Minibinder against a phosphopantetheine-binding protein: design notes

The target is a phosphopantetheine-binding protein from Gammaproteobacteria, possibly one domain of a longer chain. Proteins of this family carry their phosphopantetheine arm on a conserved serine. The binder is a 90-residue minibinder. No binding has been measured: the complexes are predicted structures, and the rankings are computed from them.

Target sequence: TRALGECRHEPSAEEPLEAHEQALAECLEAVLKRPVRRREASFFSLGGDSLLATRLLAGIRERFGVRLGMADFYRQPTLAGLARHLQAQTVEIEETQLEEGVL

Starting design: SNSDDYEVTVVDIDEEDEDEFLNGKPEDGDILSVFLNVDIDDIEEIAYLFVENDFPIGSFETAEDAKEFAEELREEGYDARAVYIKIKKR

Structure prediction before any mutation:
């Protein structure tokens, strides 16, 4: 699961957040009203519930133009889970947005 | 247990007459909630995941409160719906 050219399976919590992870952390912080600095911290342990999760996914759609599945989020409700799903779905979309000059 | 041990029914109470479901507070185990940008069929799947994982579902004491919250969200531009989720172990 770690072949070269692969996405990292499970980034270390000690590594600095990448740009997309920092953007997702900001979306989480806007909803939770507290800092989100650990990739593995559960949204629900940080005070989230289903209503806040719905607002979170709407905010992510607005910021990234990507509709993440709510069921997929709930299976791994963490910054790491969001980042994994976002990258899997947004490779083509982010390239298009960069060409348009809107970021 | 897992999701196939439960029967979950989701009713969109913004469109249903609440007399049948909402003469007072929800029954034990049932949940009044609000969801954004999710088809009613998908809410059933989400409810099963909440049951399986014991995740907190944001809930309301009355149908009136849930409908009011959904309306506030719709005023903010969201596609919101108030729902009654009946959860019964088989």
């Amino acid at each position: 699961t770690r072949a070269l050219g692969e996405c990292r399976h499970e980034p270390s919590a000690e590594e600095p957040l990448e740009a997309h992870e920092q953007a997702l952390a900001e979306c989480l912080e806007a909803v939770l009203k507290r800092p989100v600095r650990r990739r593995e911290a559960s949204f629900f342990s940080l005070g989230g519930d289903s209503l806040l999760a719905t607002r979170l996914l709407a905010g992510i759609r607005e910021r990234f133009g990507v509709r993440l599945g709510m069921a997929d989020f709930y299976r791994q409700p963490t910054l790491a889970g969001l980042a994994r799903h976002l990258q899997a779905q947004t490779v083509e979309i982010e390239e298009t947005q960069l060409e348009e000059g809107v970021l | 247990s897992n999701s196939d041990d439960y029967e979950v029914t989701v009713v969109d109470i913004d469109e249903e007459d609440e007399d049948e479901f909402l003469n007072g507070k929800p029954e034990d185990g049932d949940i009044l909630s609000v969801f954004l940008n999710v088809d009613i069929d998908d809410i059933e799947e989400i409810a099963y995941l909440f049951v399986e994982n014991d995740f907190p579902i944001g809930s309301f004491e009355t149908a009136e409160d849930a409908k009011e919250f959904a309306e506030e969200l719709r005023e903010e531009g969201y596609d919101a719906r108030a729902v009654y989720i009946k959860i019964k172990k088989r």

The starting design sits over a mostly helical face of the target. Its first helix lies along the target's M70, A71, Y74 and R75: I46, L49 and F50 pack there, and E45 forms a salt bridge with R75. The loop after that helix reaches the target's F44, D49 and S50 through F55 and P56, with backbone H-bonds to S50 from P56 and G58. F60 and F69 pack on the target's L51. On the other side, L36 in strand 2 packs on T54 and R55, E76 pairs with R55, and Y78 packs on A58. The surface is therefore mixed, with greasy patches bordered by arginines and a polar corner around S50. Each variant below is compared with the template, meaning the best design so far, which at first is this starting design.

The first variant carries two edits, F35L in strand 2 and E45L in helix 1. It ranks lower than the template. In the template F35 only grazes the target's T54 and M70, while E45 packs on A71 and pairs with R75. The variant has no reliably predicted pose, so its new contacts can't be read. Leucine has no charge to offer R75, which is a likely part of the loss, though the two edits aren't separated. Neither is kept.

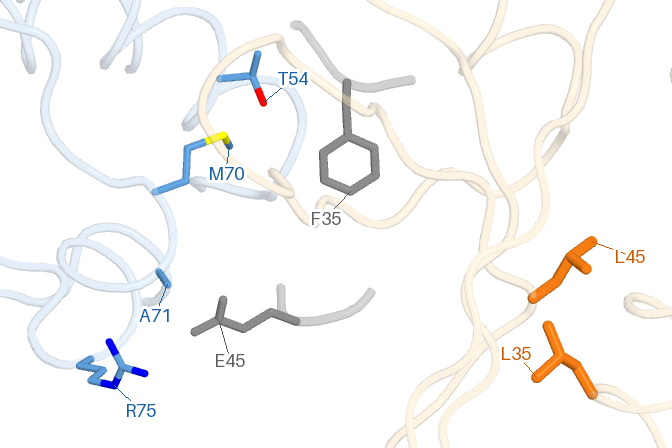
E45L and F35L, with the old side chains gray, the new ones orange and the target's T54, M70, A71 and R75 blue, laid onto the earlier design's pose. The close-ups each come from a single predicted structure, whose polar contacts are dashed; the text follows the consensus of the predictions, so the two can differ.

The next variant has a single edit, S33D, in strand 2. It ranks lower. S33 lightly touches the target's S50 and L51, and the variant's own placement is too uncertain to show what the aspartate does instead. The contacts don't explain the drop, and the template keeps its serine.

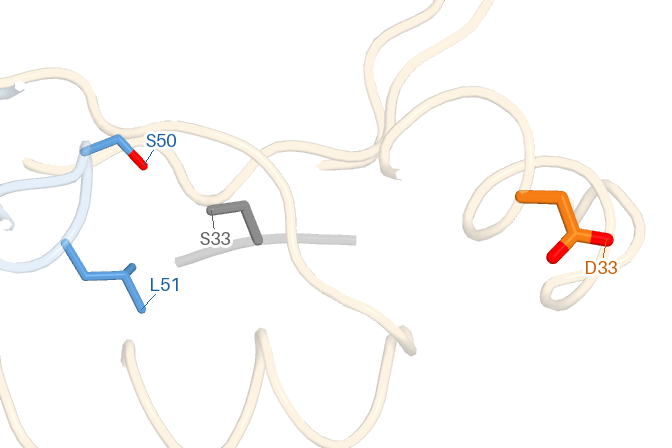
S33D beside the target's S50 and L51, laid onto the earlier design's pose.

V34L and N37D come together in the following variant, one in strand 2 and the other in the loop after it. This pair also ranks lower. Both original residues have only light contact, V34 with the target's L51 and N37 with A58. With no dependable pose for the variant, the contacts give no reason for the result, and neither edit can be singled out. The template is unchanged.

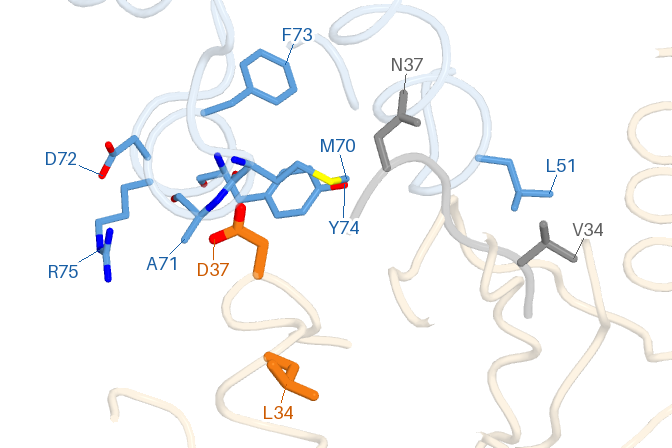
N37D and V34L, with target residues including L51, Y74 and R75, laid onto the earlier design's pose.

Position 33 is edited again, this time as S33Q. The variant ranks lower. Glutamine is longer than serine and still polar, but the model doesn't settle on a pose that would show where it goes. Since S33 has only slight contact with the target's S50 and L51, the cause stays open. Serine remains.

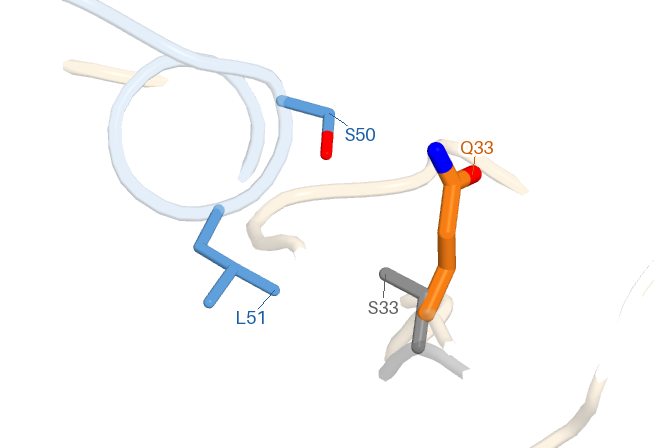
S33Q beside the target's S50 and L51, laid onto the earlier design's pose.

Three edits are combined next: S33D in strand 2, with F55Y and I57F in the loop after helix 1. The variant ranks higher, and all three edits enter the template. D33 now has an H-bond to the target's S50. Y55 still packs on F44 but touches P77 where F55 had touched Y74, and F57 lies lightly against D49 and S50. Further away, the backbone of G77 gains an H-bond to R61 and Y78 packs on R61, while L49 loses its contact with A71. The extra polar contact at S50 may help, but S33D alone ranked lower in the starting design, so the gain can't be assigned to it. How much F55Y and I57F each contribute is equally unknown.

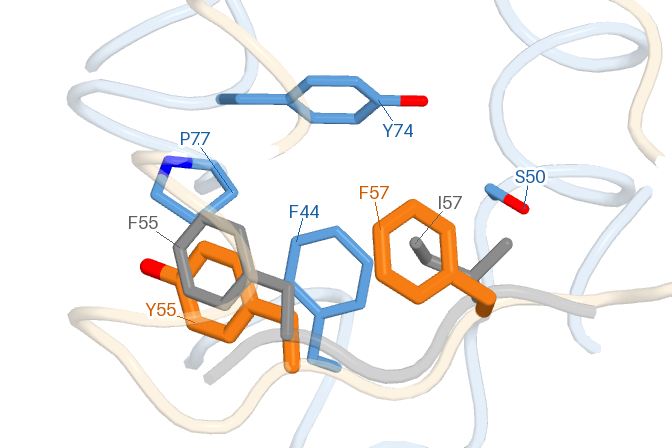
F55Y and I57F near the target's F44, S50, Y74 and P77.

The next variant has one edit, N37W. It ranks far lower. In the current template N37 makes an H-bond to the target's R67. Tryptophan is much larger and mostly apolar, so it probably suits a spot beside an arginine poorly. The variant has no trustworthy pose to confirm this, and N37 stays.

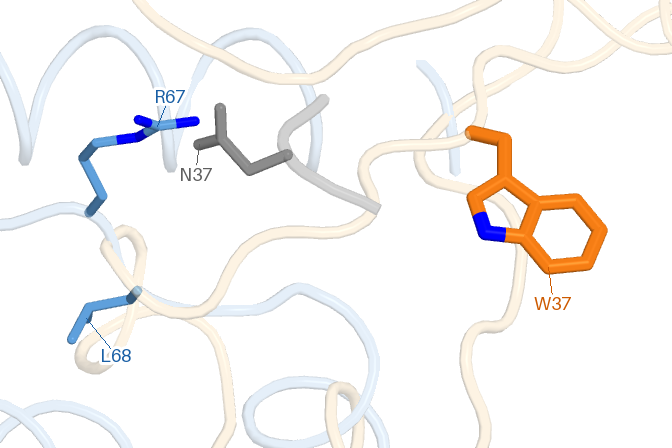
N37W beside the target's R67 and L68, laid onto the earlier design's pose.

F60L, in the loop leading to helix 2, is tested alone. The variant ranks far lower. F60 packs on the target's L51, and leucine is smaller and lacks the aromatic ring, so it probably covers that residue less well. The predicted placement is again too unsure to check, and the phenylalanine is retained.

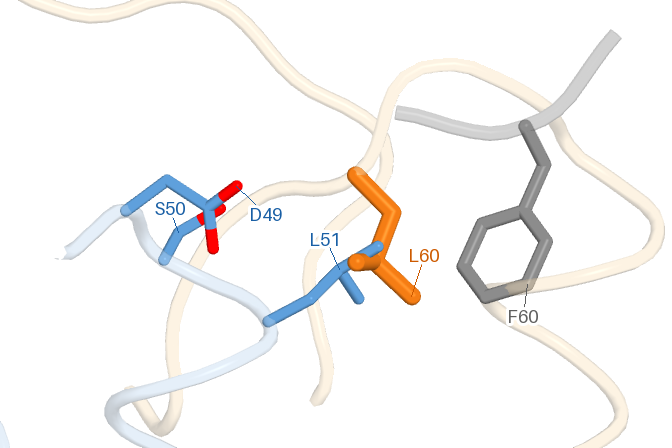
F60L near the target's D49, S50 and L51, laid onto the earlier design's pose.

Position 37 returns as N37D, now paired with V51L in helix 1. The variant ranks higher and becomes the template. D37 gives up the H-bond N37 made to the target's R67 and sits lightly against R61 and R67. V51 has no steady target contact before or after its edit. Meanwhile Y55 gains packing on Y74 and an H-bond to that residue's backbone, and I46 lets go of M70 and A71. A negative charge near two arginines is a plausible benefit, but V51L came along with it, and N37D was also part of the lower-ranked pair with V34L.

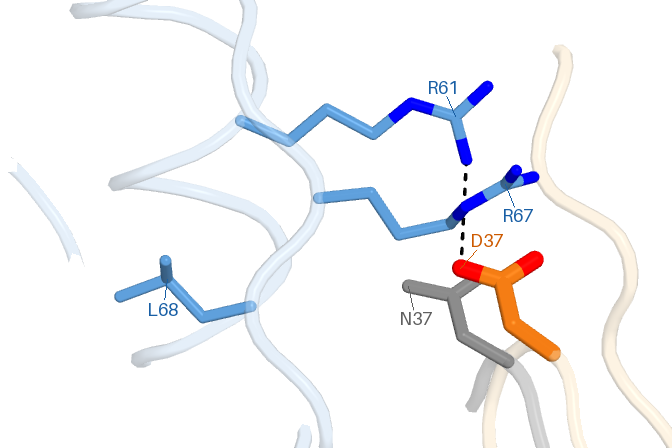
N37D near the target's R61, R67 and L68.

The next variant makes one edit in helix 1, L49I. It ranks far lower. L49 packs on the target's Y74. Isoleucine is just as greasy and about the same size, so the difference probably lies in the shape of the side chain, which branches closer to the backbone. The variant's pose can't be relied on to show the new fit. Leucine stays.

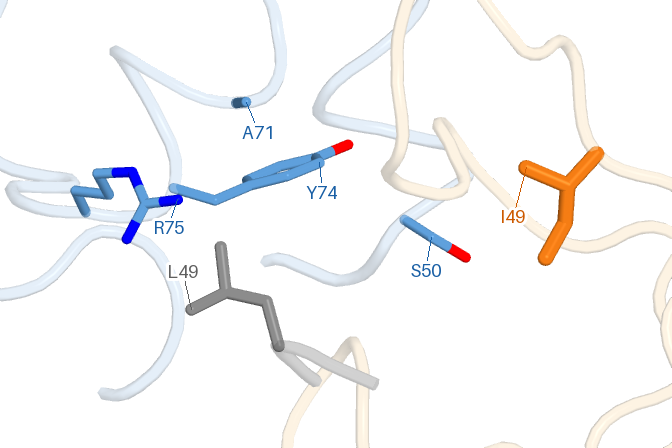
L49I near the target's S50, A71, Y74 and R75, laid onto the earlier design's pose.

D33M in strand 2 and F69S in helix 2 are made together. The variant ranks lower. M33 packs on the target's S50 and L51 but has lost the H-bond D33 made to S50, and S69 no longer holds the packing F69 had on R55. Serine is small and polar, so a loss of packing there is expected. Which edit costs more can't be told, and both are dropped.

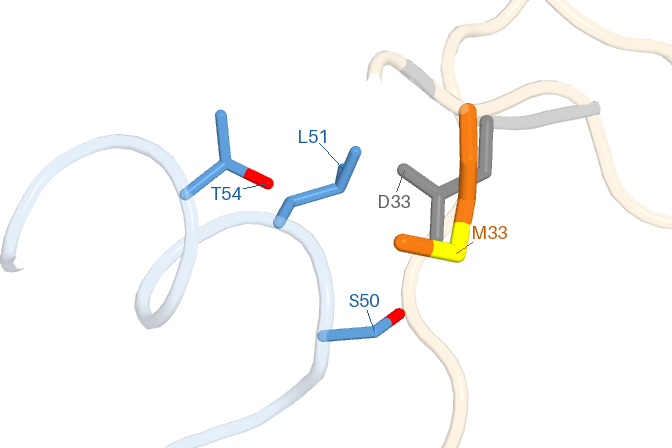
D33M near the target's S50, L51 and T54.

Another pair places aromatic rings at two positions, D33F and L49F. This variant ranks far lower. Contact isn't what is missing: F33 packs on the target's S50 and M70, and F49 packs on Y74 and R75, one residue more than L49 reached. What has gone is the H-bond from D33 to S50. Greasy packing may not make up for that polar contact, although the change at L49 could matter just as much. The template stands.

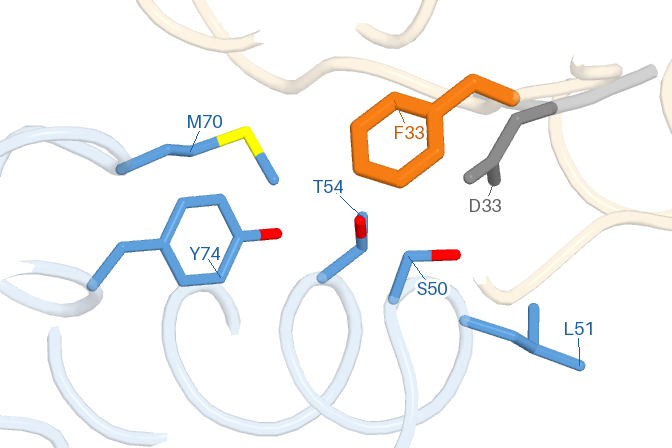
D33F near the target's S50, L51, T54, M70 and Y74.

Three edits are combined on the side facing the target's T54 and A58: L36W, D37Y and Y78W. The variant ranks lower. W36 trades A58 for L57 and M70 while staying on T54, and Y37 loses the light touch D37 had on R61 and R67. W78 still packs on A58 and R61, but the H-bond from Y78 to the backbone of A58 is gone, as is V34's backbone H-bond to T54. F69 gains packing on L51, and E72 a salt bridge with R55. One reading is that larger rings don't replace the polar contacts lost. The edits aren't separated, and none is kept.

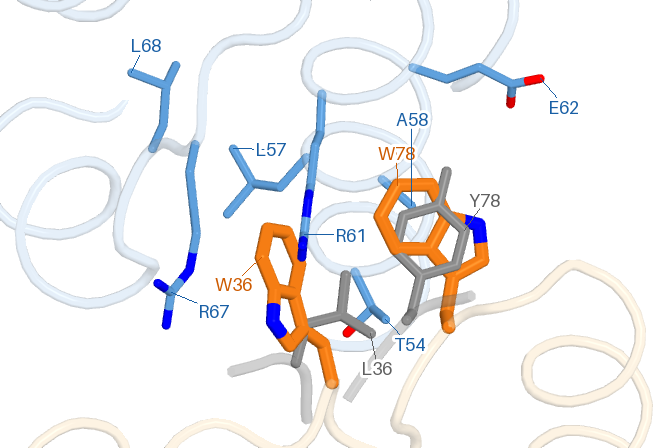
L36W and Y78W near target residues including T54, L57, A58 and R61.

The next variant pairs F35Y in strand 2 with F50L in helix 1. It ranks far lower. F35 now packs on the target's M70, and F50 packs on F44, S50 and Y74. Leucine can't cover as much surface as phenylalanine, which may weaken that second patch, but the model offers no firm pose and either edit could be responsible. Both phenylalanines remain.

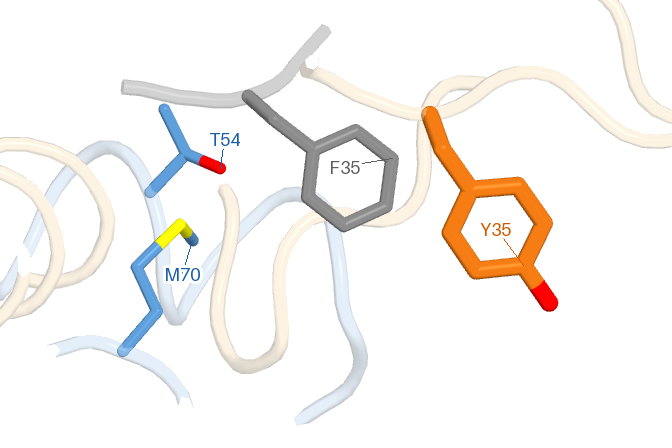
F35Y beside the target's T54 and M70, laid onto the earlier design's pose.

L36V, L49P and Y78R follow as a set of three. The variant ranks far lower. The template uses L36 on the target's T54 and A58, L49 on Y74, and Y78 on A58 and R61, with an H-bond from Y78 to the backbone of A58. Proline tends to disrupt helices, so L49P alone could upset helix 1, though the other two edits may add to the damage. The prediction gives no clear pose, and the template doesn't change.

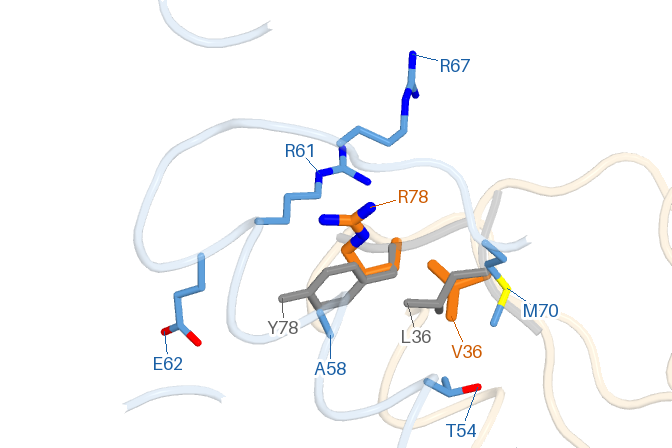
L36V and Y78R near target residues including T54, A58, R61 and M70, laid onto the earlier design's pose.

Two neighboring loop residues change next, Y55M and P56Y. The variant ranks far lower. M55 keeps the target's F44 but loses Y74, both the packing and the H-bond to its backbone. Y56 lies only loosely against F44, G48, D49 and S50, where P56 packed firmly on F44 and D49 and shared a backbone H-bond with S50. New packing by I46 on A71, L49 on R75 and F69 on L51 doesn't offset this. Methionine has no hydroxyl to make the H-bond Y55 made, which fits the drop, but P56Y may matter as much. Y55 and P56 stay.

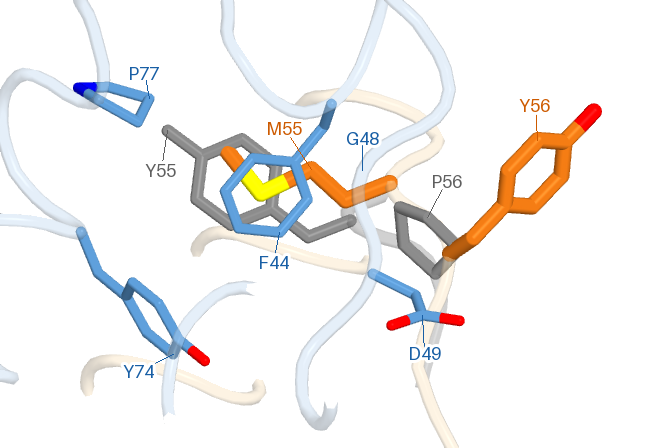
Y55M and P56Y near the target's F44, G48, D49, Y74 and P77.

Position 50 is then edited alone, as F50M. The variant ranks higher, and M50 joins the template. M50 still packs on the target's S50 and Y74 but leaves F44, and Y55 loses its H-bond to the backbone of Y74. In return I46 regains M70 and A71, and L49 adds R75. Methionine is slimmer and more flexible than phenylalanine, which may let its neighbors in helix 1 settle closer. The edit stands alone, so the gain belongs to it, even if the reason is uncertain.

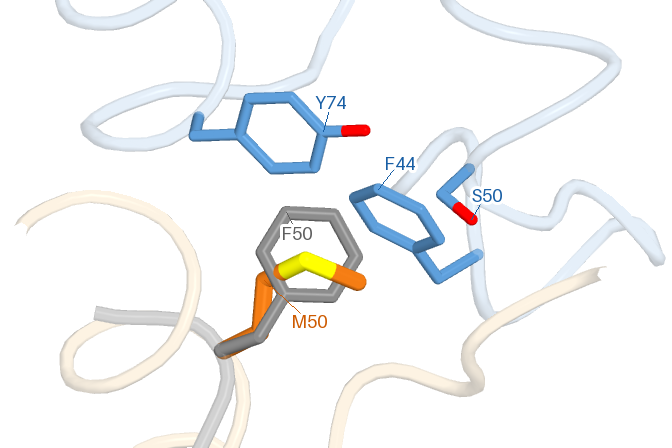
F50M near the target's F44, S50 and Y74.

L49I comes back on this newer template, joined by V8I in strand 1. The variant ranks far lower. V8 has no steady contact with the target, while L49 packs on Y74 and R75. No pose is predicted with confidence, so the new contacts stay unknown. L49I also ranked far lower by itself, which makes it the likelier cause, again perhaps through side-chain shape. Neither edit is carried forward.

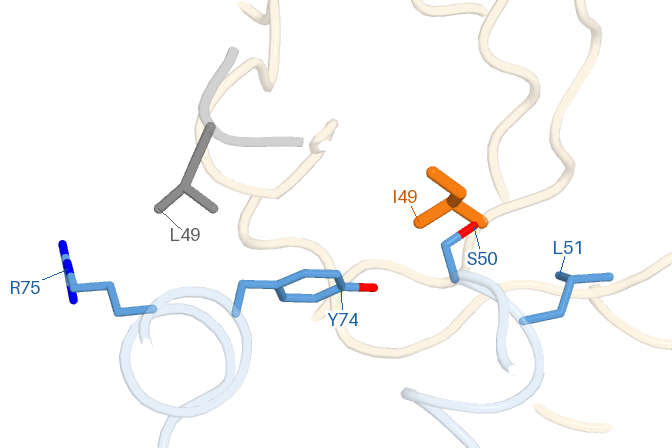
L49I near the target's S50, L51, Y74 and R75, laid onto the earlier design's pose.

The next variant edits two neighbors in strand 2, D33M and V34F. It ranks far lower. M33 only brushes the target's S50, where D33 packs and makes an H-bond. F34 packs on L51, but V34's backbone H-bond to T54 is gone. L36 also loses L57, and P56 loses its backbone H-bond with S50. Methionine's apolar side chain can't replace the polar contact of D33, a likely part of the drop, though V34F may contribute too. Both edits are dropped.

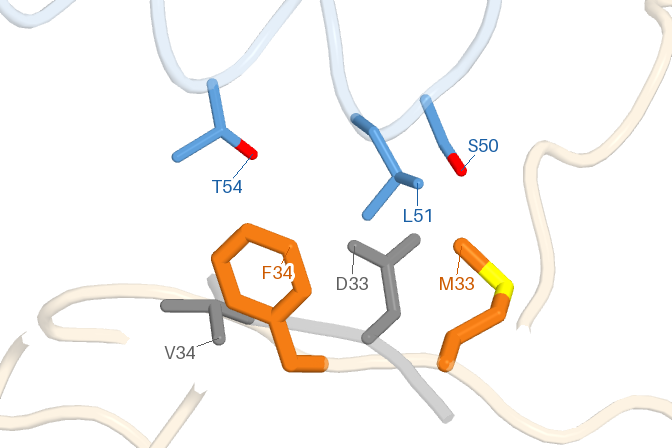
D33M and V34F near the target's S50, L51 and T54.

The best design overall is therefore the template that gained F50M. It carries S33D, N37D, F50M, V51L, F55Y and I57F, and it ranks far higher than the starting design, with a confidently predicted interface.

Final design: SNSDDYEVTVVDIDEEDEDEFLNGKPEDGDILDVFLDVDIDDIEEIAYLMLENDYPFGSFETAEDAKEFAEELREEGYDARAVYIKIKKR

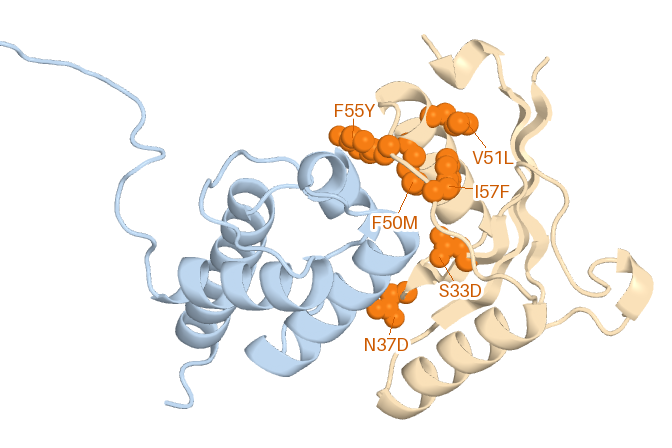
The whole final complex, with the target pale blue, the binder pale orange and the side chains that differ from the start shown as orange spheres.

What this target wants, as far as the predictions go, is a greasy core with polar contacts placed around it. In helix 1 of the binder, I46, L49 and M50 cover the target's M70, A71, Y74 and R75. Leucine is clearly favored at position 49, since isoleucine ranks far lower both alone and with V8I; phenylalanine and proline there were tried only alongside other edits. Methionine is favored over phenylalanine at position 50. E45 forms a salt bridge with R75, and an acid looks sensible there, although the one variant that removed it also changed F35.

Around the target's S50, the predictions favor D33 together with the P56 and G58 backbone H-bonds. Methionine or phenylalanine at 33 always came in lower-ranked variants, each time with another edit. Aspartate itself ranked lower when added alone to the starting design, so its value seems to depend on what surrounds it. Y55 and P56 look worth keeping as a pair on F44 and its surroundings. F60 should stay aromatic rather than become leucine, to cover L51, and F69 is best left in place, with less certainty.

On the arginine side, D37 forms a salt bridge with R67 in the final model, and tryptophan at that position is best avoided. L36 packs on T54, L57, A58 and M70, while Y78 combines packing on A58 and R61 with an H-bond to the backbone of A58. Replacements at 36 and 78 ranked lower, but only in combination. The general caution is that more greasy contact doesn't guarantee a higher ranking here, especially when a polar contact is lost to get it.